Side-chain substitutions in a minibinder against gamma-soluble NSF attachment protein

A protein surface that mixes acidic, basic and nonpolar groups poses a chemical problem: a side chain that complements one residue may repel its neighbour or deprive it of water. The largely helical site considered here, on vertebrate gamma-soluble NSF attachment protein, is such a surface, and its designed partner is a minibinder of 67 residues.

The target sequence is: MAAQKINEGLEHLAKAEKYLKTGFLKWKPDYDSAASEYGKAAVAFKNAKQFEQAKDACLREAVAHENNRALFHAAKAYEQAGMMLKEMQKLPEAVQLIEKASMMYLENGTPDTAAMALERAGKLIENVDPEKAVQLYQQTANVFENEERLRQAVELLGKASRLLVRGRRFDEAALSIQKEKNIYKEIENYPTCYKKTIAQVLVHLHRNDYVAAERCVRESYSIPGFSGSEDCAALEQLLEGYDQQDQDQVSEVCNSPLFKYMDNDYAKLGLSLVVPGGGIKKKSAAPQAKSEGATAPTAEEDEDEYAGGLC

The starting binder sequence is: SERLLKQIPETYEMIQDTQQEIADVQAEGDSPKNRAEIADLRKMLARFQEIYPDKVAKYRRELAAAQ

Predicted structure:
């Protein structure tokens, strides 16, 4: 069964090479027929689980399509070669070929297909190289935005932002979330703008930048409906808790359904907020028993500068 | 319009290819890995299925505008 499929693949390779030969009777390679036979070889090798041979056949198919000026089918063949590398767990190499396919889709004038290929590459690599996945999702968003596909563009920016948050790259996350918010404003999805303001505030608080967090809320008042929203009220309570060094108030807001039903990466940011100096009780049950350094762990000290201050 | 006329069958080809890929993964059997892969492919399919009629509508508008 596998041996028969391997022989079938080899027969198709031989036919393809025959179509590429030139001589006195044939002045030009038959690239169309060669590409067809290479494609059949790739399928036969794939079915035999010979992924290296399937990849090589896909690459030969791609080159034949390129020589025939068939950029769309060349790009598809490069993408399939990348998928064979994925089957072999060679994910960075797979992404390189899929990126090449995307560039060829763009050259062909098919930017929607290019964007889909870039997103697929991002999904393949996001657990192995999340930094590369961010780049791929941002590139995908740019292609969709240039095609005036704003809903798709902002979905991809959302993926990039969540990966940046997961990697604790908060400076970049803040910028990416602002781009999302700008697109949601443009398409008049104001409720999602409120949720992006929450995400921005959480990111800035993890950056230990209260001023930037407060500015995000202040600037959001220009968004229709924000000043009367549940999101605005919750954010004001959150920032008040930070201002008063009240960890209980901060935790109560971040445990609310409004915050907990956000995407997991943002919900986790809320649940892990630690107010600098938080947890210090400001009133004693007995003033005479005031050995203040020990009643709650010495609170305003540096441990309350949760990871964000040190990272 | 000539670009869109080329792109429409190319987009349809991607729909067919994605549907075939789903069928191939289904034929490999049920597993958590295969279910996750099918879910990703269905998202990709849905996006191509949204893009296809948008391209057709845009082509028709451009054709009408050329008259």
């Amino acid at each position: 069964m596998a041996a028969q499929k391997i022989n079938e693949g080899l027969e198709h390779l031989a036919k393809a090479e025959k179509y590429l030969k030139t001589g006195f009777l044939k002045w030009k390679p038959d690239y169309d027929s060669a590409a067809s036979e290479y494609g059949k070889a790739a399928v036969a090798f794939k079915n035999a689980k010979q992924f290296e041979q399937a990849k090589d056949a896909c690459l030969r198919e791609a080159v034949a399509h390129e020589n025939n000026r068939a950029l769309f089918h060349a790009a598809k063949a490069y993408e399939q070669a990348g998928m064979m590398l994925k089957e072999m767990q060679k994910l960075p190499e797979a992404v390189q070929l899929i990126e090449k396919a995307s560039m060829m889709y763009l050259e062909n004038g098919t930017p929607d297909t290019a964007a889909m290929a870039l997103e697929r590459a991002g999904k393949l690599i996001e657990n192995v190289d999340p930094e590369k996945a961010v780049q791929l999702y941002q590139q995908t968003a740019n292609v969709f935005e240039n095609e005036e596909r704003l809903r798709q563009a902002v979905e991809l920016l959302g993926k990039a932002s969540r990966l940046l948050v997961r990697g604790r790259r908060f400076d970049e996350a803040a910028l990416s979330i602002q781009k999302e918010k700008n697109i949601y404003k443009e398409i008049e999805n104001y409720p999602t703008c409120y949720k992006k303001t929450i995400a921005q505030v959480l990111v800035h608080l993890h950056r230990n930048d209260y001023v930037a967090a407060e500015r995000c809320v202040r600037e959001s008042y220009s968004i229709p409906g924000f000043s009367g929203s549940e999101d605005c009220a919750a954010l004001e309570q959150l920032l008040e808790g930070y201002d008063q060094q009240d960890q209980d108030q901060v935790s109560e807001v971040c445990n609310s359904p409004l915050f907990k039903y956000m995407d997991n990466d943002y919900a986790k940011l809320g649940l892990s907020l630690v107010v600098p100096g938080g947890g210090i009780k400001k009133k004693s049950a007995a003033p005479q028993a005031k050995s203040e350094g020990a009643t709650a762990p010495t609170a305003e000290e540096d441990e309350d500068e949760y990871a964000g201050g040190l990272c | 319009s000539e670009r869109l006329l080329k792109q429409i069958p190319e987009t349809y080809e991607m729909i067919q290819d994605t549907q075939q890929e789903i069928a191939d993964v289904q034929a490999e059997g049920d597993s958590p890995k295969n279910r996750a892969e099918i879910a990703d492919l269905r998202k990709m399919l849905a996006r191509f299925q949204e893009i296809y009629p948008d391209k057709v509508a845009k082509y028709r508008r451009e054709l009408a505008a050329a008259q």

All structures are predicted, and each effect comes from comparing computed interfaces rather than from measurement. Every variant is judged against the parent sequence, the best design at that point.

At the outset, the binder's first helix lies against target F72 and K76 and the loop near target N108. Its second helix covers target M116 with M44, R47 and F48, among several salt bridges.

In predicted binding, the Q7S, F48L variant is essentially unchanged. Q7 hydrogen-bonds to the backbone of target G109, whereas the shorter serine only grazes that loop. Leucine at 48 rests on target M116 as phenylalanine does, which may explain why it is tolerated. The parent sequence is kept.

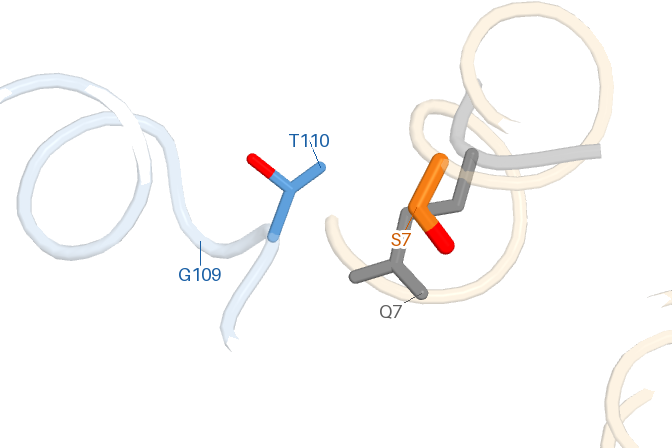
Q7S beside target G109 and T110, with the old side chain in gray, the new one in orange and target residues in blue. Each close-up shows one of several predicted models, with close polar atoms joined by dashes; the discussion ignores those that don't recur across predictions.

Here E10Y, L41K, R47Q and E50T are examined, and together they diminish predicted binding. Tyrosine at 10 keeps contact with target F72 but gives up the hydrogen bond to target N108. Glutamine at 47 still meets target M116 but lacks the charge to form salt bridges with target E119 and E155, a plausible cost. Positions 41 and 50 lose only marginal contacts.

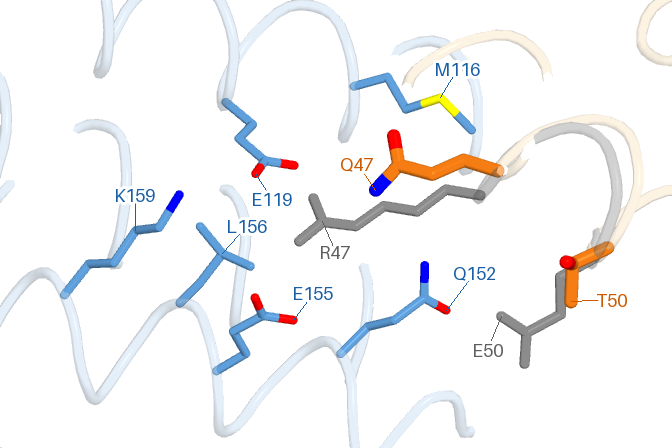
R47Q and E50T with target M116, E119, Q152 and E155.

The computed verdict on D17E with E21T is reduced binding. Either acid at position 17 of the first helix pairs with target K76, but threonine cannot replace the salt bridge from E21 to target R120. That loss seems the likelier cause, although the substitutions are not separated.

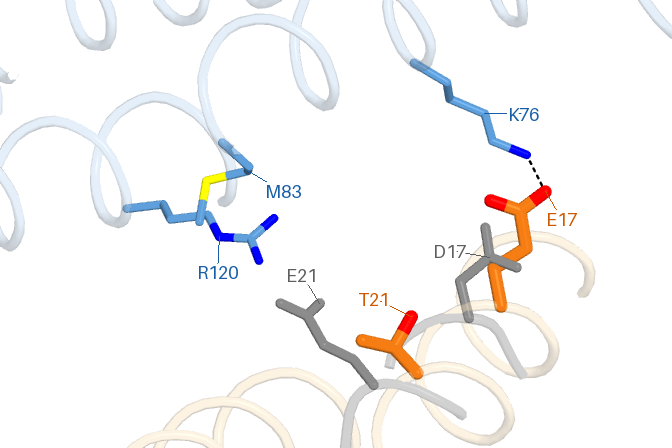
D17E and E21T with target K76, M83 and R120.

As for binding, the E10D, D17E variant is predicted to be severely impaired. In the parent sequence, E10 contacts target F72 and N108, and D17 pairs with target K76. Both substitutions preserve charge, suggesting that side-chain length matters, but the binder cannot be placed reliably, so its new contacts are unknown.

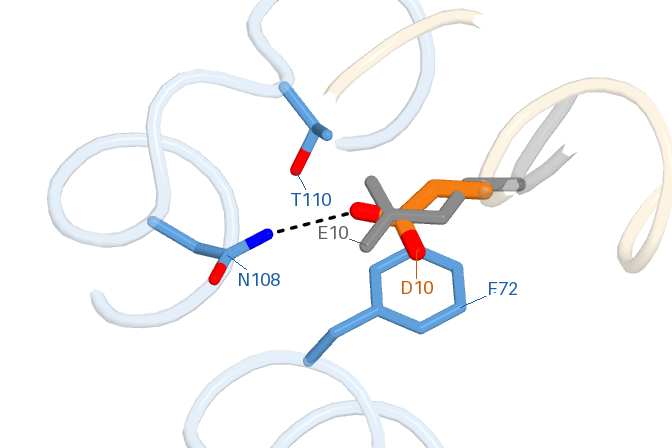
E10D with target F72, N108 and T110.

K6T and M44V are examined together, and modelled binding is diminished by them. Threonine loses the hydrogen bonds that K6 makes to target N108. M44 lies across target M116 and R120, whereas the short, branched valine scarcely reaches the former. Either loss of reach could account for the result.

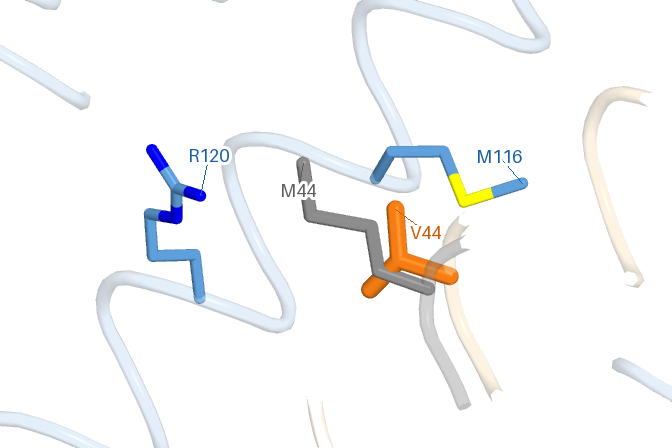
M44V with target M116 and R120.

The verdict on R47K is improved predicted binding. Lysine keeps arginine's packing against target M116 and its salt bridges with target E119 and E155, while the close approach to the like-charged target K159 disappears. Its smaller charged group probably retains the attraction with less repulsion. R47K enters the parent sequence.

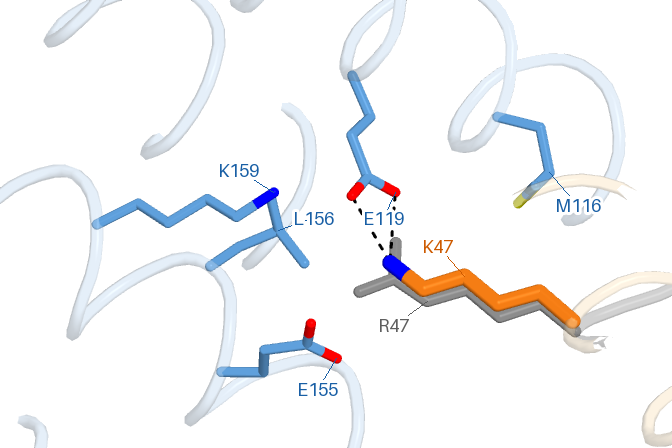
R47K among target M116, E119, E155 and K159.

In modelled binding, the E10D, E13L variant is greatly impaired. Aspartate at 10 retains contact with target F72 and N108. Leucine at 13 touches target K76 but forfeits glutamate's salt bridge to it and a hydrogen bond to target H73. These polar losses offer an explanation, though the shorter acid at 10 may contribute.

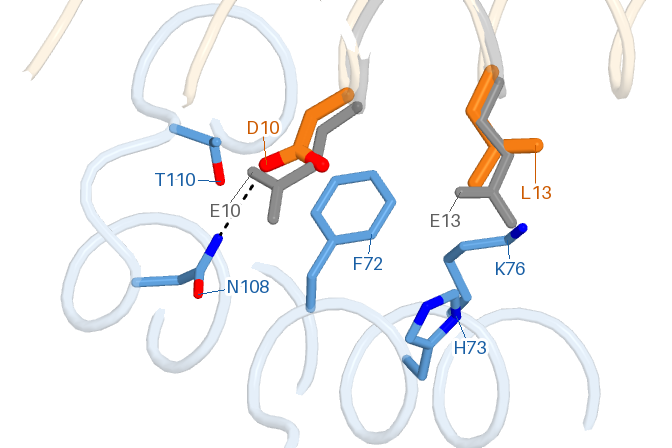
E10D and E13L with target F72, H73, K76 and N108.

Here K43S and I51Q are examined, and predicted binding is enhanced by them. K43 has no stable partner, while serine lightly brushes target E155. Glutamine at 51 preserves isoleucine's packing against target D112 and R149 and adds a hydrogen bond to target Q152. Nearby, K47 gains contact with target Q152, and E50 pairs with target R151. This wider polar network may underlie the gain, and both substitutions are carried forward.

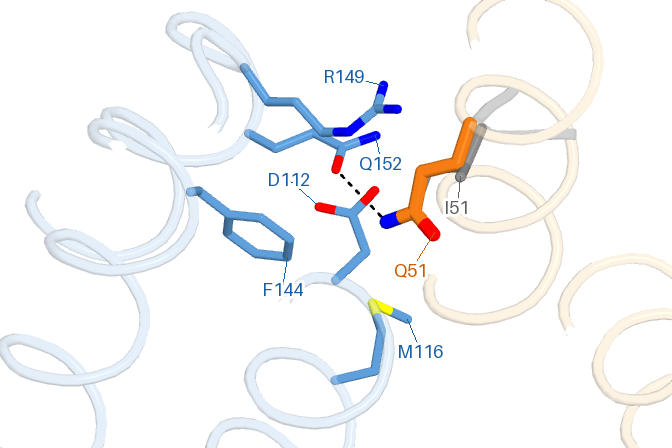
I51Q with target D112, R149 and Q152.

The computed verdict on R60E is much the same binding. Neither side chain at this position, late in the second helix, engages the target steadily, which probably explains why reversing the charge matters so little. R60 is retained.

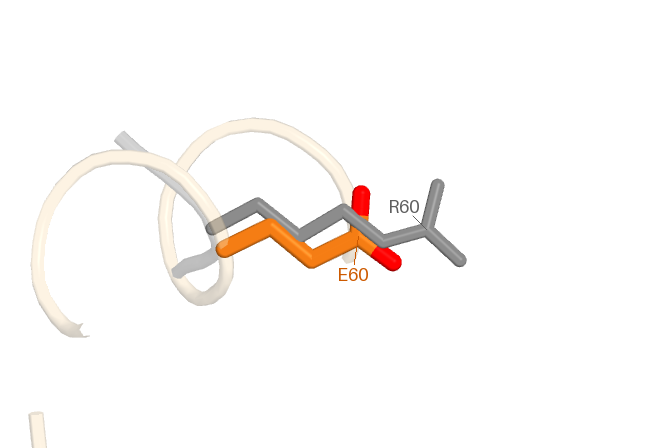
R60E, with no target residue near enough to be drawn.

For the E10P, K47L, F48Y, Q51N variant, expected binding is severely impaired. No dependable arrangement of the complex emerges, so any explanation rests on chemistry. Proline may disrupt the first helix where it meets target F72, and leucine cannot sustain the salt bridges from K47 to target E119 and E155. The roles of the added hydroxyl at 48 and the shorter amide at 51 remain unresolved.

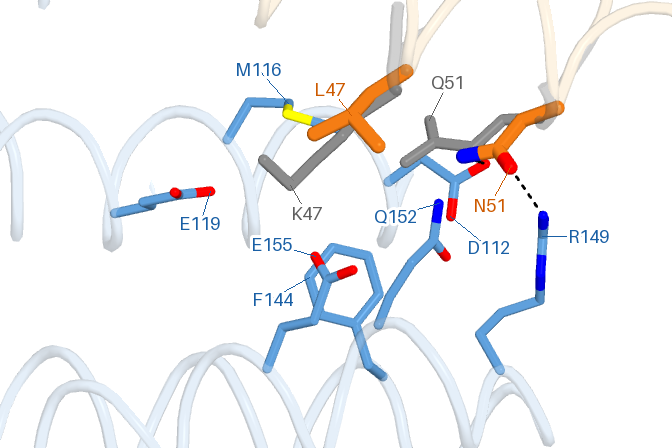
K47L and Q51N with target D112, E119, Q152 and E155.

Q51E is examined alone, and predicted binding is sharply diminished by it. Glutamate resembles glutamine in shape but places a negative charge beside target D112 and loses the hydrogen bond to target Q152. K47 and E50 also lose contacts with that residue, and E50 parts from target R151. Repulsion appears to unsettle the local network.

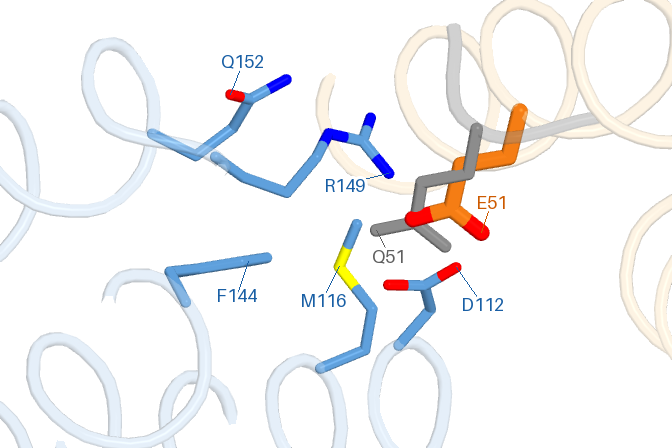
Q51E with target D112, R149 and Q152.

The verdict on E10D, E37G, F48L and Q51M is greatly reduced predicted binding. Positions 10 and 48 keep their partners. Glycine removes the salt bridge from E37 to target K86 and may loosen the second helix. Methionine at 51 reaches target F144 but loses the hydrogen bond to target Q152. The decline cannot be assigned to any one substitution.

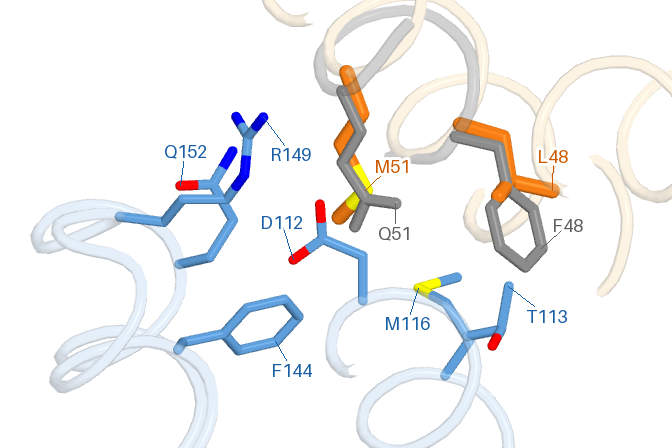
Q51M and F48L with target D112, M116, F144 and Q152.

In computed binding, the S43K, Q51R variant is strongly impaired. Lysine at 43 loses serine's faint contact with target E155. Arginine at 51 forms a salt bridge with target D112 but approaches the positive target R149, and the links from positions 47, 50 and 51 to target Q152 are lost. Taken with Q51E, this suggests that either charge at 51 meets an unfavorable neighbour.

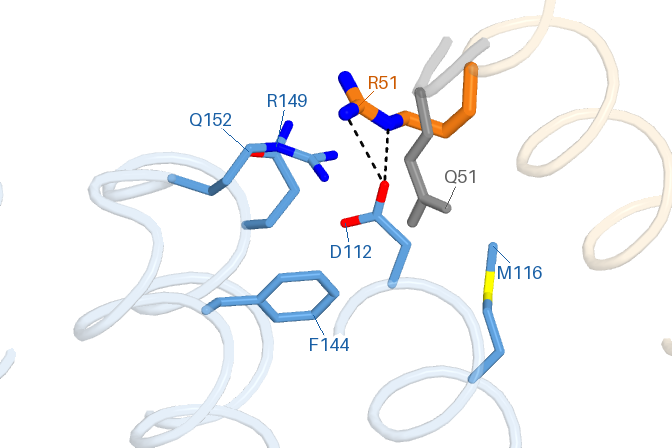
Q51R with target D112, R149 and Q152.

Here K47H and F48M are examined, and they greatly diminish modelled binding. Methionine at 48 maintains contact with target M116. Histidine, shorter than lysine and mostly neutral, loses the salt bridges to target E119 and E155, while E50 and Q51 cease to hydrogen-bond to target Q152. Position 47 is therefore the more likely source of the decline.

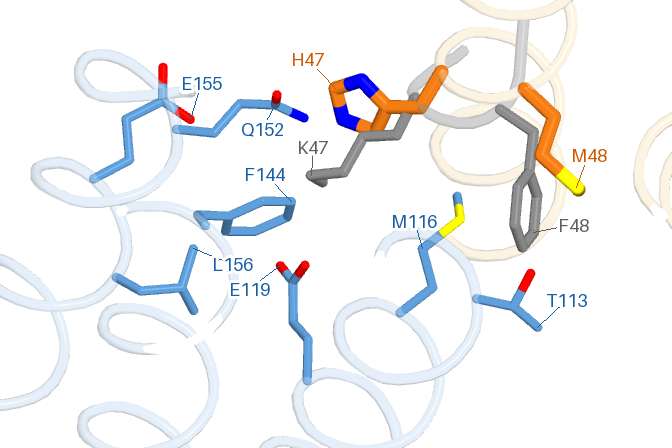
K47H and F48M with target M116, E119, Q152 and E155.

The verdict on E10Y, Q51I, P53A and K55M is improved predicted binding. The binder shifts on the target, and position 10 trades its bond to target N108 for broad packing against target F72, K76, E79, T113 and M116, with a hydrogen bond to target E79. K6 leaves target N108 for target F72, and R3 settles on target G109 and T110.

In the second helix, the restored isoleucine at 51 gives up the bond to target Q152 but adds contact with target M116 and F144. Methionine at 55 still touches target D112 without lysine's salt bridge. Position 53 has no stable contact before or after, although alanine should suit a helix better than proline. Since E10Y also occurs in an earlier, poorer variant, its value probably depends on the accompanying substitutions. All four pass into the parent sequence.

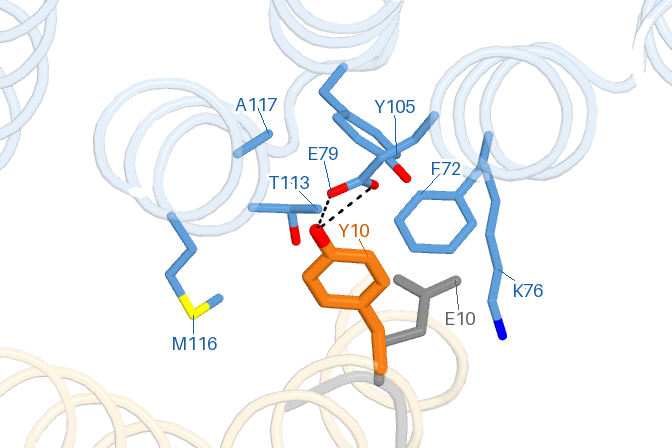
E10Y with target F72, K76, E79, T113 and M116, the old binder superimposed on the new pose.

In predicted binding, the E13D, M14Q variant is severely impaired. The shorter aspartate loses the salt bridge from E13 to target K76, and position 14 moves from target R120 to target F72 and T113. The binder shifts again, undoing the packing of R3 and K6. One or both of the replaced side chains may help hold the first helix in place.

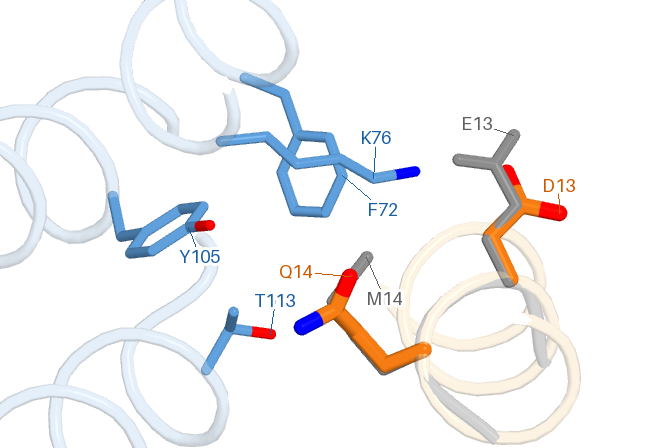
M14Q and E13D with target F72, K76 and T113, the old binder superimposed on the new pose.

The best design overall carries E10Y, K43S, R47K, P53A and K55M. It is predicted to bind far better than the starting design, and its interface is modelled with confidence.

Its sequence is: SERLLKQIPYTYEMIQDTQQEIADVQAEGDSPKNRAEIADLRSMLAKFQEIYADMVAKYRRELAAAQ

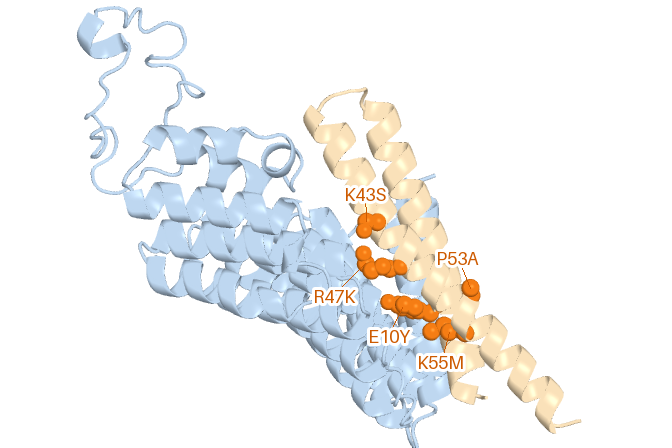
The final complex, with the target in pale blue, the binder in pale orange and side chains that differ from the start as orange spheres.

The predictions favor a binder that covers target F72, M116 and F144 with aromatic and nonpolar side chains and surrounds them with matched charges. In the best design, Y10, M14, M44, F48 and I51 supply much of the packing, with tyrosine favored in the company of I51, A53 and M55. The clearest single preference is for lysine at 47, which reaches target E119 and E155 without crowding target K159. Glutamate at 13 pairs with target K76, aspartate at 54 pairs with target R149, and serine at 43 hydrogen-bonds to target E155.

Position 51, between target D112 and R149, is best served by neutral isoleucine or glutamine, depending on context, and the predictions argue against a charge there. On the weaker evidence of combined substitutions, they also disfavor aspartate or proline at 10, a shortened or uncharged side chain at 13, valine at 44, and loss of the positive charge at 47.